# Nanobody edits against Microcella ribonuclease VapC

The starting design is a 114-residue nanobody (VHH) set against a helical face and the neighbouring strands of ribonuclease VapC from Microcella. Binding effects and structures here are model predictions, not experimental findings.

Target: MIVVDASVLVALVSGSAEEVGRAAAALEEEPHWVVPEHTMIECVSAMRSMTLRGAMRTGRLADDVQQLVDLHLDVWPTEPLLGRVIALMQNVSAFDAAYLALAEELSAPFVTLDRRLASVPGIRCTVRVPGADDLSPSPRR

Starting design: QVQLVESGGGLVQAEGSLRLSCLVSGDISDAYIMGWYRQAPGKQREFVARIPRSGSTYYADSVRGRFTISKDNSKKTLYLQMGSLQPEDTAVYYCRLIAEGDYWGQGTQVTVSS

Predicted structure:
């Protein structure tokens, strides 16, 4: 299983062809996608911000939200994670801390487009950032 | 442009087996993630199974142990082997492919009689 950041999901659903490819490539290694319970609304909020900036047409929003629902994400409650969230939020936002705490709880990798999350002090999970050194069709790891 | 065509649906008795196929018109090796969904009359579409390019599989709890997703890149085909079928499995089954775009087939009807 992998814990998936809202940034990856928004890229997959609402991104350009290049962004969809990067997001999908990050998810292709593991079919079990896990998120904290706030993630669906976080994605919708990000998509709304994209329409306000003109980065996405407003008419796409309902269809893109349906594509997000069709991803069938395994949604986990955040209340059991709050102690760890508080410990982590010295260095990251509470929203980012929820992803990291969930990944630690599940002993699963966390996939994000934010490279800064890979270097957060004291994290106990592997953080993967897709496309950082992507050389297609280059050999892997 | 990718097109998906499902086949292999039909009428089957409870406890029976059926194999669904999804033929892809494009290059299936470029697909990052493929999967099966189903929709019963009056219900929302639900996830059945997915298989990313790596070949690892993930199933909905309702079908785990009874259904098997697989693919054959040389035949450009995604499969769903369905065993121990029950009347609750009656639905239209759709295949889905995520590559540079998100593609759906038109569906194939599966009807399980008691």
């Amino acid at each position: 299983m992998i814990v998936v950041d809202a940034s990856v999901l928004v890229a997959l659903v609402s991104g350009s062809a290049e962004e969809v490819g990067r997001a999908a490539a990050a998810l292709e290694e593991e079919p079990h996608w896990v998120v904290p319970e706030h993630t669906m609304i976080e994605c919708v909020s990000a998509m709304r911000s994209m329409t306000l900036r003109g980065a996405m047409r407003t008419g796409r929003l309902a269809d893109d939200v349906q594509q997000l629902v069709d991803l069938h994400l395994d949604v986990w409650p955040t209340e059991p994670l709050l102690g760890r969230v508080i410990a982590l939020m010295q260095n990251v936002s509470a929203f980012d801390a929820a992803y990291l705490a969930l990944a630690e709880e599940l002993s699963a990798p966390f996939v994000t487009l934010d490279r800064r999350l890979a270097s957060v002090p004291g994290i106990r999970c592997t953080v993967r950032v897709p496309g950082a050194d992507d050389l297609s069709p280059s050999p892997r790891r | 442009q990718v097109q998906l065509v499902e086949s292999g649906g039909g009428l089957v008795q409870a406890e029976g087996s059926l194999r669904l196929s999804c033929l892809v018109s494009g290059d299936i090796s470029d697909a990052y993630i493929m999967g099966w969904y189903r929709q019963a009359p009056g219900k929302q579409r639900e996830f059945v199974a997915r298989i990313p390019r790596s070949g690892s599989t993930y199933y909905a709890d309702s079908v785990r142990g009874r259904f098997t997703i697989s693919k054959d890149n040389s035949k450009k085909t995604l499969y769903l082997q369905m065993g121990s079928l029950q009347p609750e499995d009656t639905a239209v089954y759709y295949c889905r492919l995520i590559a540079e775009g998100d593609y759906w087939g038109q569906g194939t009807q599966v009807t399980v009689s008691s």

Numbering is sequential along each chain, with no antibody scheme. In CDR1, Y32 lies against target G21 and A24, and I33 against target W33. In CDR2, R50 hydrogen-bonds to the target backbone at P31, L71 and H72, while P52, S54, S56 and Y58 line target E28, P31 and H32. Framework Y37, R45 and W104 join CDR3 R96 around target D70, and F47 rests on target H72.

## I28->L

Against the target, the I28->L variant is predicted to perform better than the starting design, and it becomes the running best. Neither side chain keeps a steady target contact from this CDR1 position, so the contacts do not explain the gain.

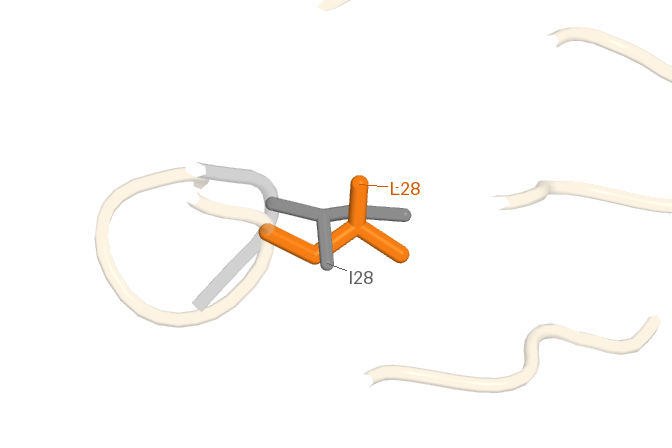
I28->L, with the old side chain gray and the new one orange; target residues, blue in these close-ups, are too distant to appear. In every panel, a dashed line is a polar contact in that particular model; the text goes by what most predictions agree on, which may be fewer bonds.

## R50->W

For predicted binding, R50->W is very harmful and is dropped. R50 hydrogen-bonds to the target backbone and lies against target P31 and W33, whereas the variant has no reliable placement. Tryptophan's rigid ring probably cannot replace arginine's reach and spread of hydrogen-bond donors.

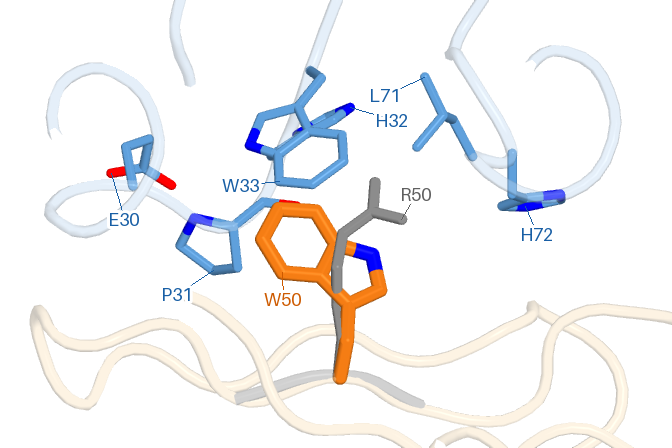
R50->W overlaid on the earlier pose, with target P31, W33, L71 and H72.

## Y32->L + R50->S + I98->V + D102->S

Next comes Y32->L + R50->S + I98->V + D102->S, predicted to reduce binding sharply. Its pose is uncertain, and it is discarded. Y32 covers target G21, A24, A25 and E28, while CDR3 I98 and D102 only graze the target. Serine is too short for R50's backbone bonds, a plausible cause that this combination cannot isolate.

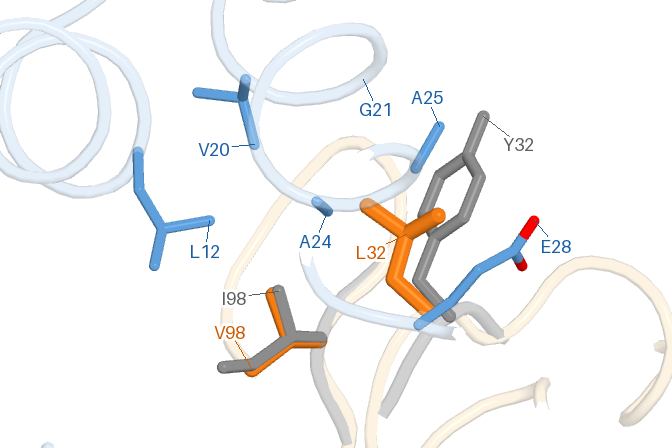
Y32->L and I98->V overlaid on the earlier pose, with target L12, V20, G21 and A24.

## T57->I

T57->I is predicted to weaken binding and is not kept. Both CDR2 side chains merely brush target P31, so the contacts leave the loss unexplained.

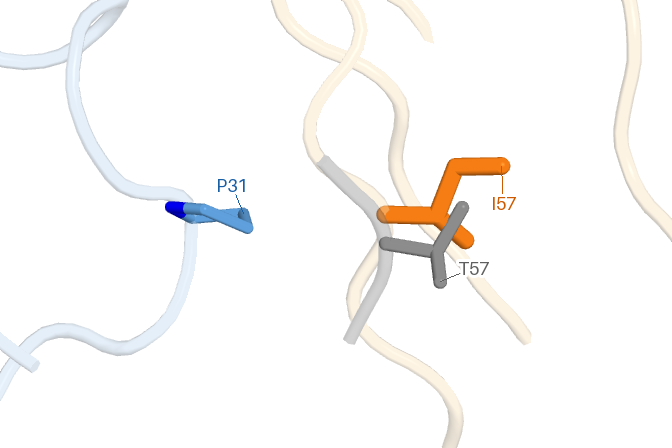
T57->I beside target P31.

## Y32->F + P52->L + S54->R

Computed against the running best, Y32->F + P52->L + S54->R comes out about flat for binding and is not adopted. F32 shifts toward target V20, L52 adds target E30, and I33 reaches target L12. R54 replaces serine's backbone hydrogen bonds with salt bridges to target E28 and E29. However, R50 loses its hold on target H72, and R53 no longer lies against target E28. Gains and losses may cancel.

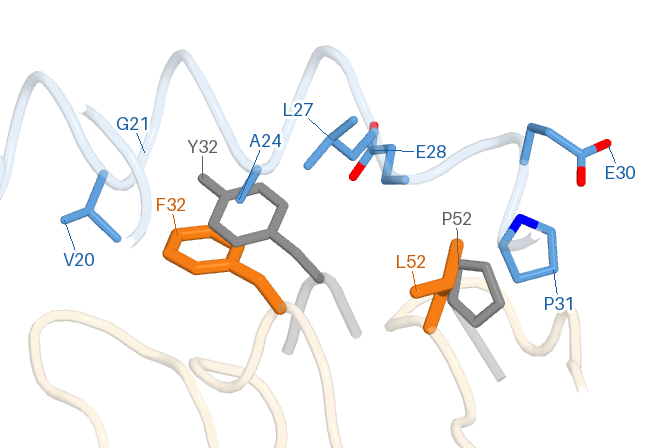
P52->L and Y32->F with target V20, A24, E28, E30 and P31.

## P52->R + T57->I + Y58->N + E100->S

The P52->R + T57->I + Y58->N + E100->S variant is predicted to perform far worse than the running best and is dropped. No dependable pose emerges. P52 and Y58 normally flank target P31, while T57 and CDR3 E100 are peripheral. A long charged residue at 52 and a small polar one at 58 may both disturb that fit.

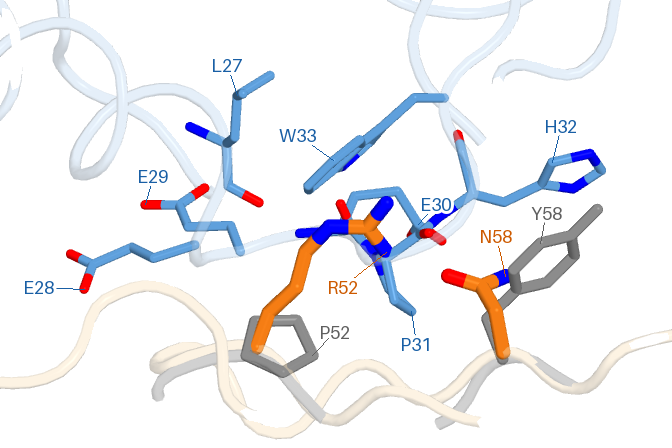
P52->R and Y58->N overlaid on the earlier pose, with target E28, P31 and H32.

## Y32->L + R50->L + R53->T + E100->M

For modelled binding, Y32->L + R50->L + R53->T + E100->M is very harmful, and none of it carries forward. The variant lacks a settled pose. It removes Y32's ring and R53's salt bridge to target E28, and leucine cannot make R50's side-chain hydrogen bonds. The blame cannot be apportioned.

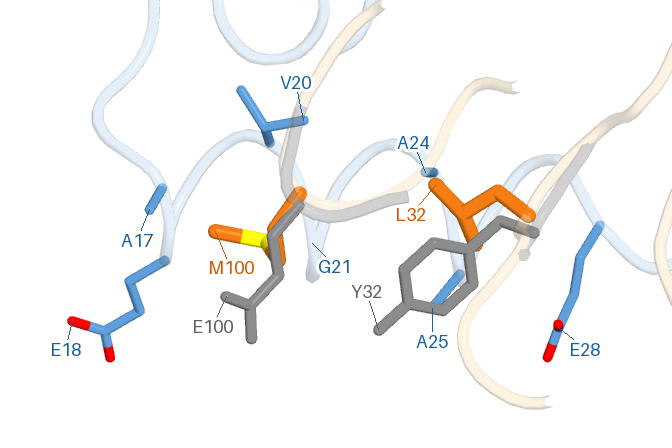
Y32->L and E100->M overlaid on the earlier pose, with target A17, V20, G21 and A24.

## Y32->F + P52->L + S54->R + Y58->N

The predicted call on Y32->F + P52->L + S54->R + Y58->N is much reduced binding, so the running best stays. The first three edits were neutral together, which points to Y58->N in this background. Tyrosine spans target P31 and H32, but asparagine reaches only P31, suggesting that the ring's broad surface matters.

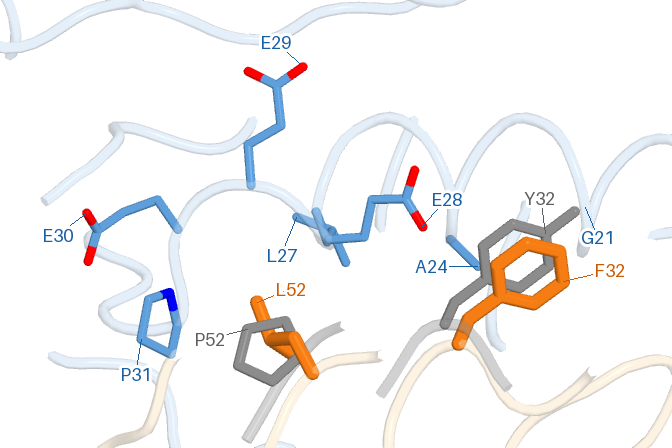
P52->L and Y32->F with target G21, A24, E28 and P31.

## Y32->K + I33->Y + R53->K

Y32->K + I33->Y + R53->K is predicted to weaken binding greatly and is set aside. The model cannot place it reliably. K32 would bring charge to a largely nonpolar patch of target helix, and Y33 may crowd target W33. K53 preserves the positive charge facing target E28.

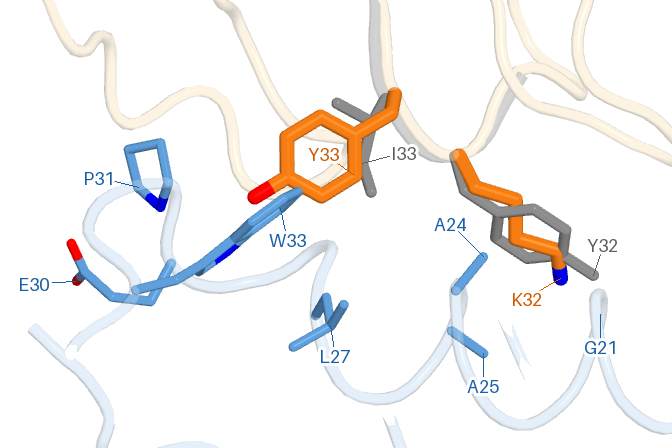
Y32->K and I33->Y overlaid on the earlier pose, with target A24, L27 and W33.

## R53->T

Computed against the running best, R53->T is positive for binding and is carried forward. Threonine stays against target E28 without the salt bridge. Binder A31, I33 and I98 gain contact with target A25, L27 and L12 respectively, while Y32 leaves target G21 and A24. The new nonpolar contacts may outweigh the lost charge pair.

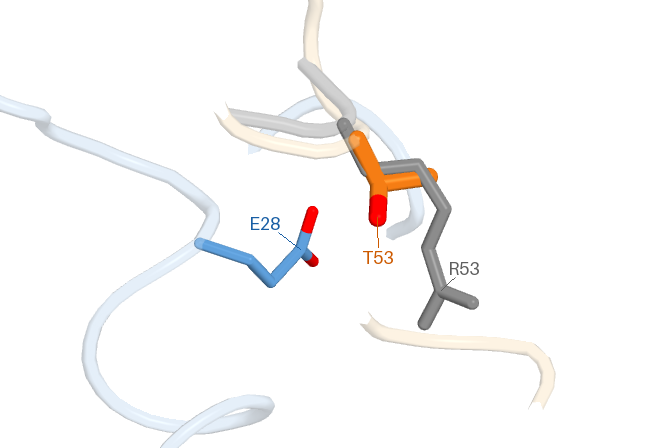
R53->T beside target E28.

## S54->K

The S54->K variant is predicted to perform far worse than the running best and is dropped. Serine hydrogen-bonds to the backbone of target E28, whereas lysine only skims target E28 and E29. S56 also loses target P31. T53 gains a backbone hydrogen bond to target E28, apparently too little to compensate. Positive charge alone seems insufficient here.

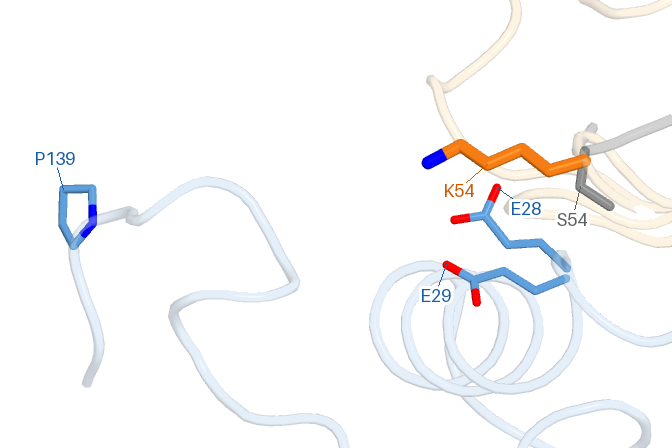
S54->K with target E28 and E29.

## Y32->F

For predicted binding, Y32->F is harmful and is not kept. In this background Y32 just grazes target E28. F32 makes no lasting contact, and I33 loses target L27. Removing the hydroxyl seems to offer nothing while the ring sits off the surface.

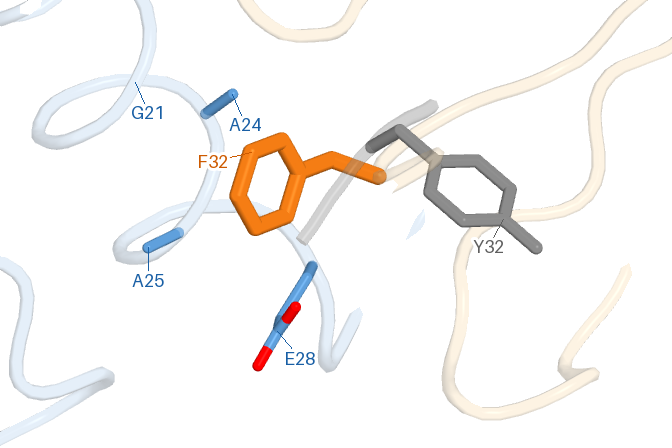
Y32->F with target G21, A24, A25 and E28.

## Y58->D + R96->F + D102->G

Next is Y58->D + R96->F + D102->G, predicted to reduce binding severely. It has no trustworthy pose and is discarded. It removes both the ring over target P31 and H32 and the arginine that hydrogen-bonds to target Q67 and D70. Either loss could matter, while D102 has little contact to lose.

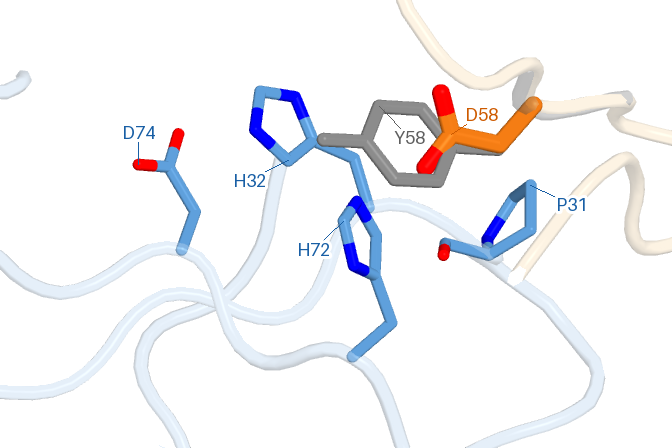
Y58->D overlaid on the earlier pose, with target P31, H32, H72 and D74.

## P52->L + T53->R + I98->L

P52->L + T53->R + I98->L is predicted to improve binding and becomes the running best. L52 keeps target E28 and P31 and extends to target W33. The restored R53 lies against target E28, and L98 keeps target L12. Y32 settles onto target V20, G21 and A24, although A31 and I33 lose their helix contacts at target A25 and L27. Fuller nonpolar coverage may explain the gain, but no single edit can claim it.

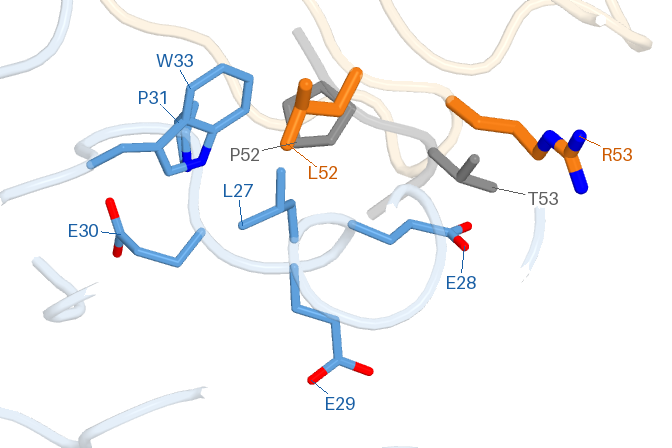
P52->L and T53->R with target E28, P31 and W33.

## R50->K + S56->T + Y58->K + L98->I

Computed against the running best, R50->K + S56->T + Y58->K + L98->I is strongly negative for binding and is dropped. The pose is unresolved. Lysine keeps R50's charge but lacks its flat bonding group, and cannot mimic Y58's ring. The edits at S56, which bonds to the backbone of target E29, and L98, beside target L12, are milder but may contribute.

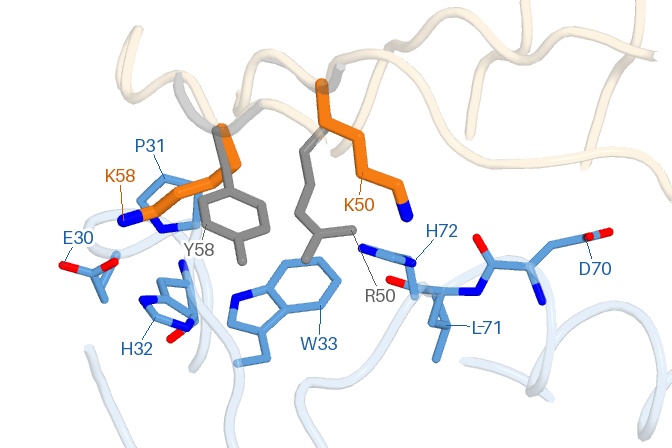
R50->K and Y58->K overlaid on the earlier pose, with target P31, H32, W33 and L71.

## Y32->F + I33->L + S56->G + A99->D

The Y32->F + I33->L + S56->G + A99->D variant is predicted to outperform the running best and replaces it. F32 now nestles among target L12, A24, L27, E28 and W33, and L33 keeps target W33. G56 gives up the bond to target E29, and D99, like alanine, only brushes target V20. R53 regains its salt bridge to target E28, while L98 leaves target L12. Since Y32->F alone was unfavorable earlier, its deeper seat probably depends on the surrounding edits.

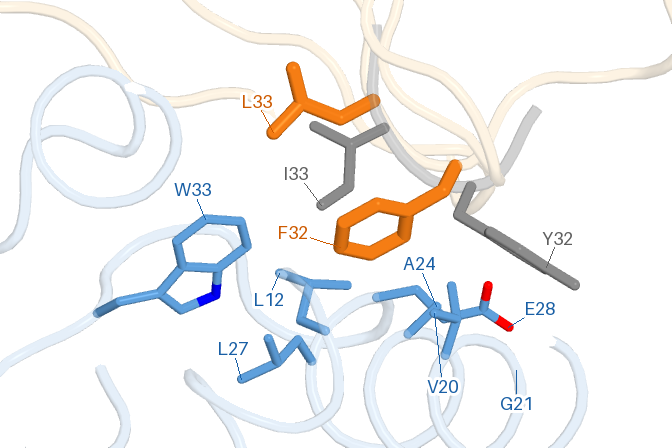
Y32->F and I33->L with target L12, A24, L27, E28 and W33.

## L33->S

For predicted binding, L33->S is very harmful and is not kept. The binder adopts a different pose, with S33 hydrogen-bonding to target Q67 in place of leucine's contact with target W33. That nonpolar contact likely helps hold the binder's orientation.

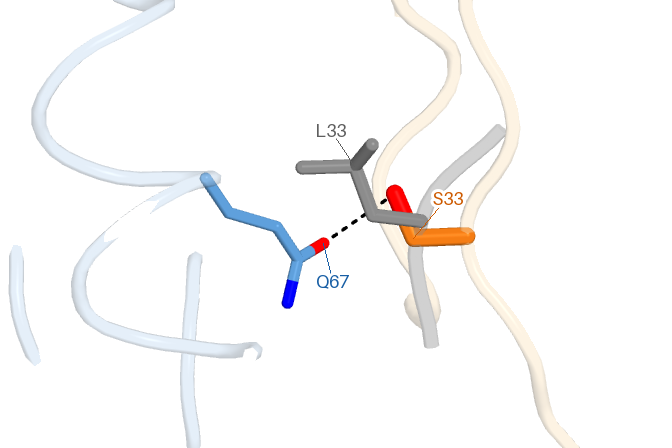
L33->S beside target Q67, with the previous binder overlaid on the new pose.

## The best design overall

The best design carries I28->L + Y32->F + I33->L + P52->L + S56->G + I98->L + A99->D. It is predicted to bind far better than the start, with a confidently modelled interface.

Final design: QVQLVESGGGLVQAEGSLRLSCLVSGDLSDAFLMGWYRQAPGKQREFVARILRSGGTYYADSVRGRFTISKDNSKKTLYLQMGSLQPEDTAVYYCRLLDEGDYWGQGTQVTVSS

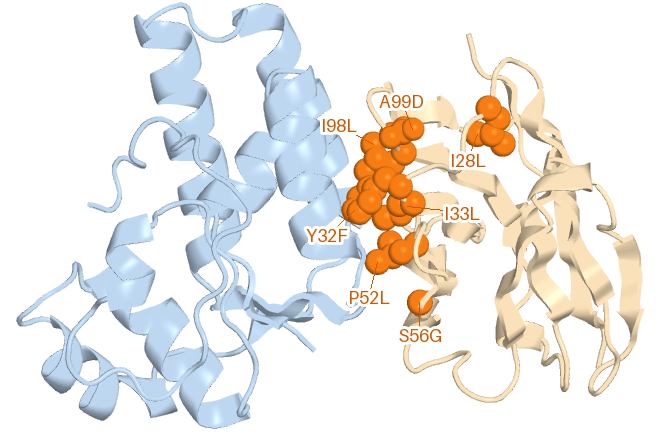
The final complex, with the target pale blue, the binder pale orange and side chains changed from the start as orange spheres.

## What the target wants

The predictions favor nonpolar coverage around target W33: an aliphatic residue at binder 33 and, in the final combination, leucine at 52 and phenylalanine at 32 reaching target L12 and L27. They favor R50 bonding to the target backbone at P31 and L71, Y58 spanning target P31 and H32, and a small hydrogen-bonding S54 at target E28. A salt bridge from binder 53 appears optional.

Target D70 stays surrounded by Y37, R45, R96 and W104, though none was tested alone. Leucine is preferred at binder 28 for reasons the contacts do not show.

The predictions disfavor every tested variant that replaces R50 or Y58, as well as serine at 33, lysine at 54 and isoleucine at 57. Edits at 32 are best judged together with their neighbours.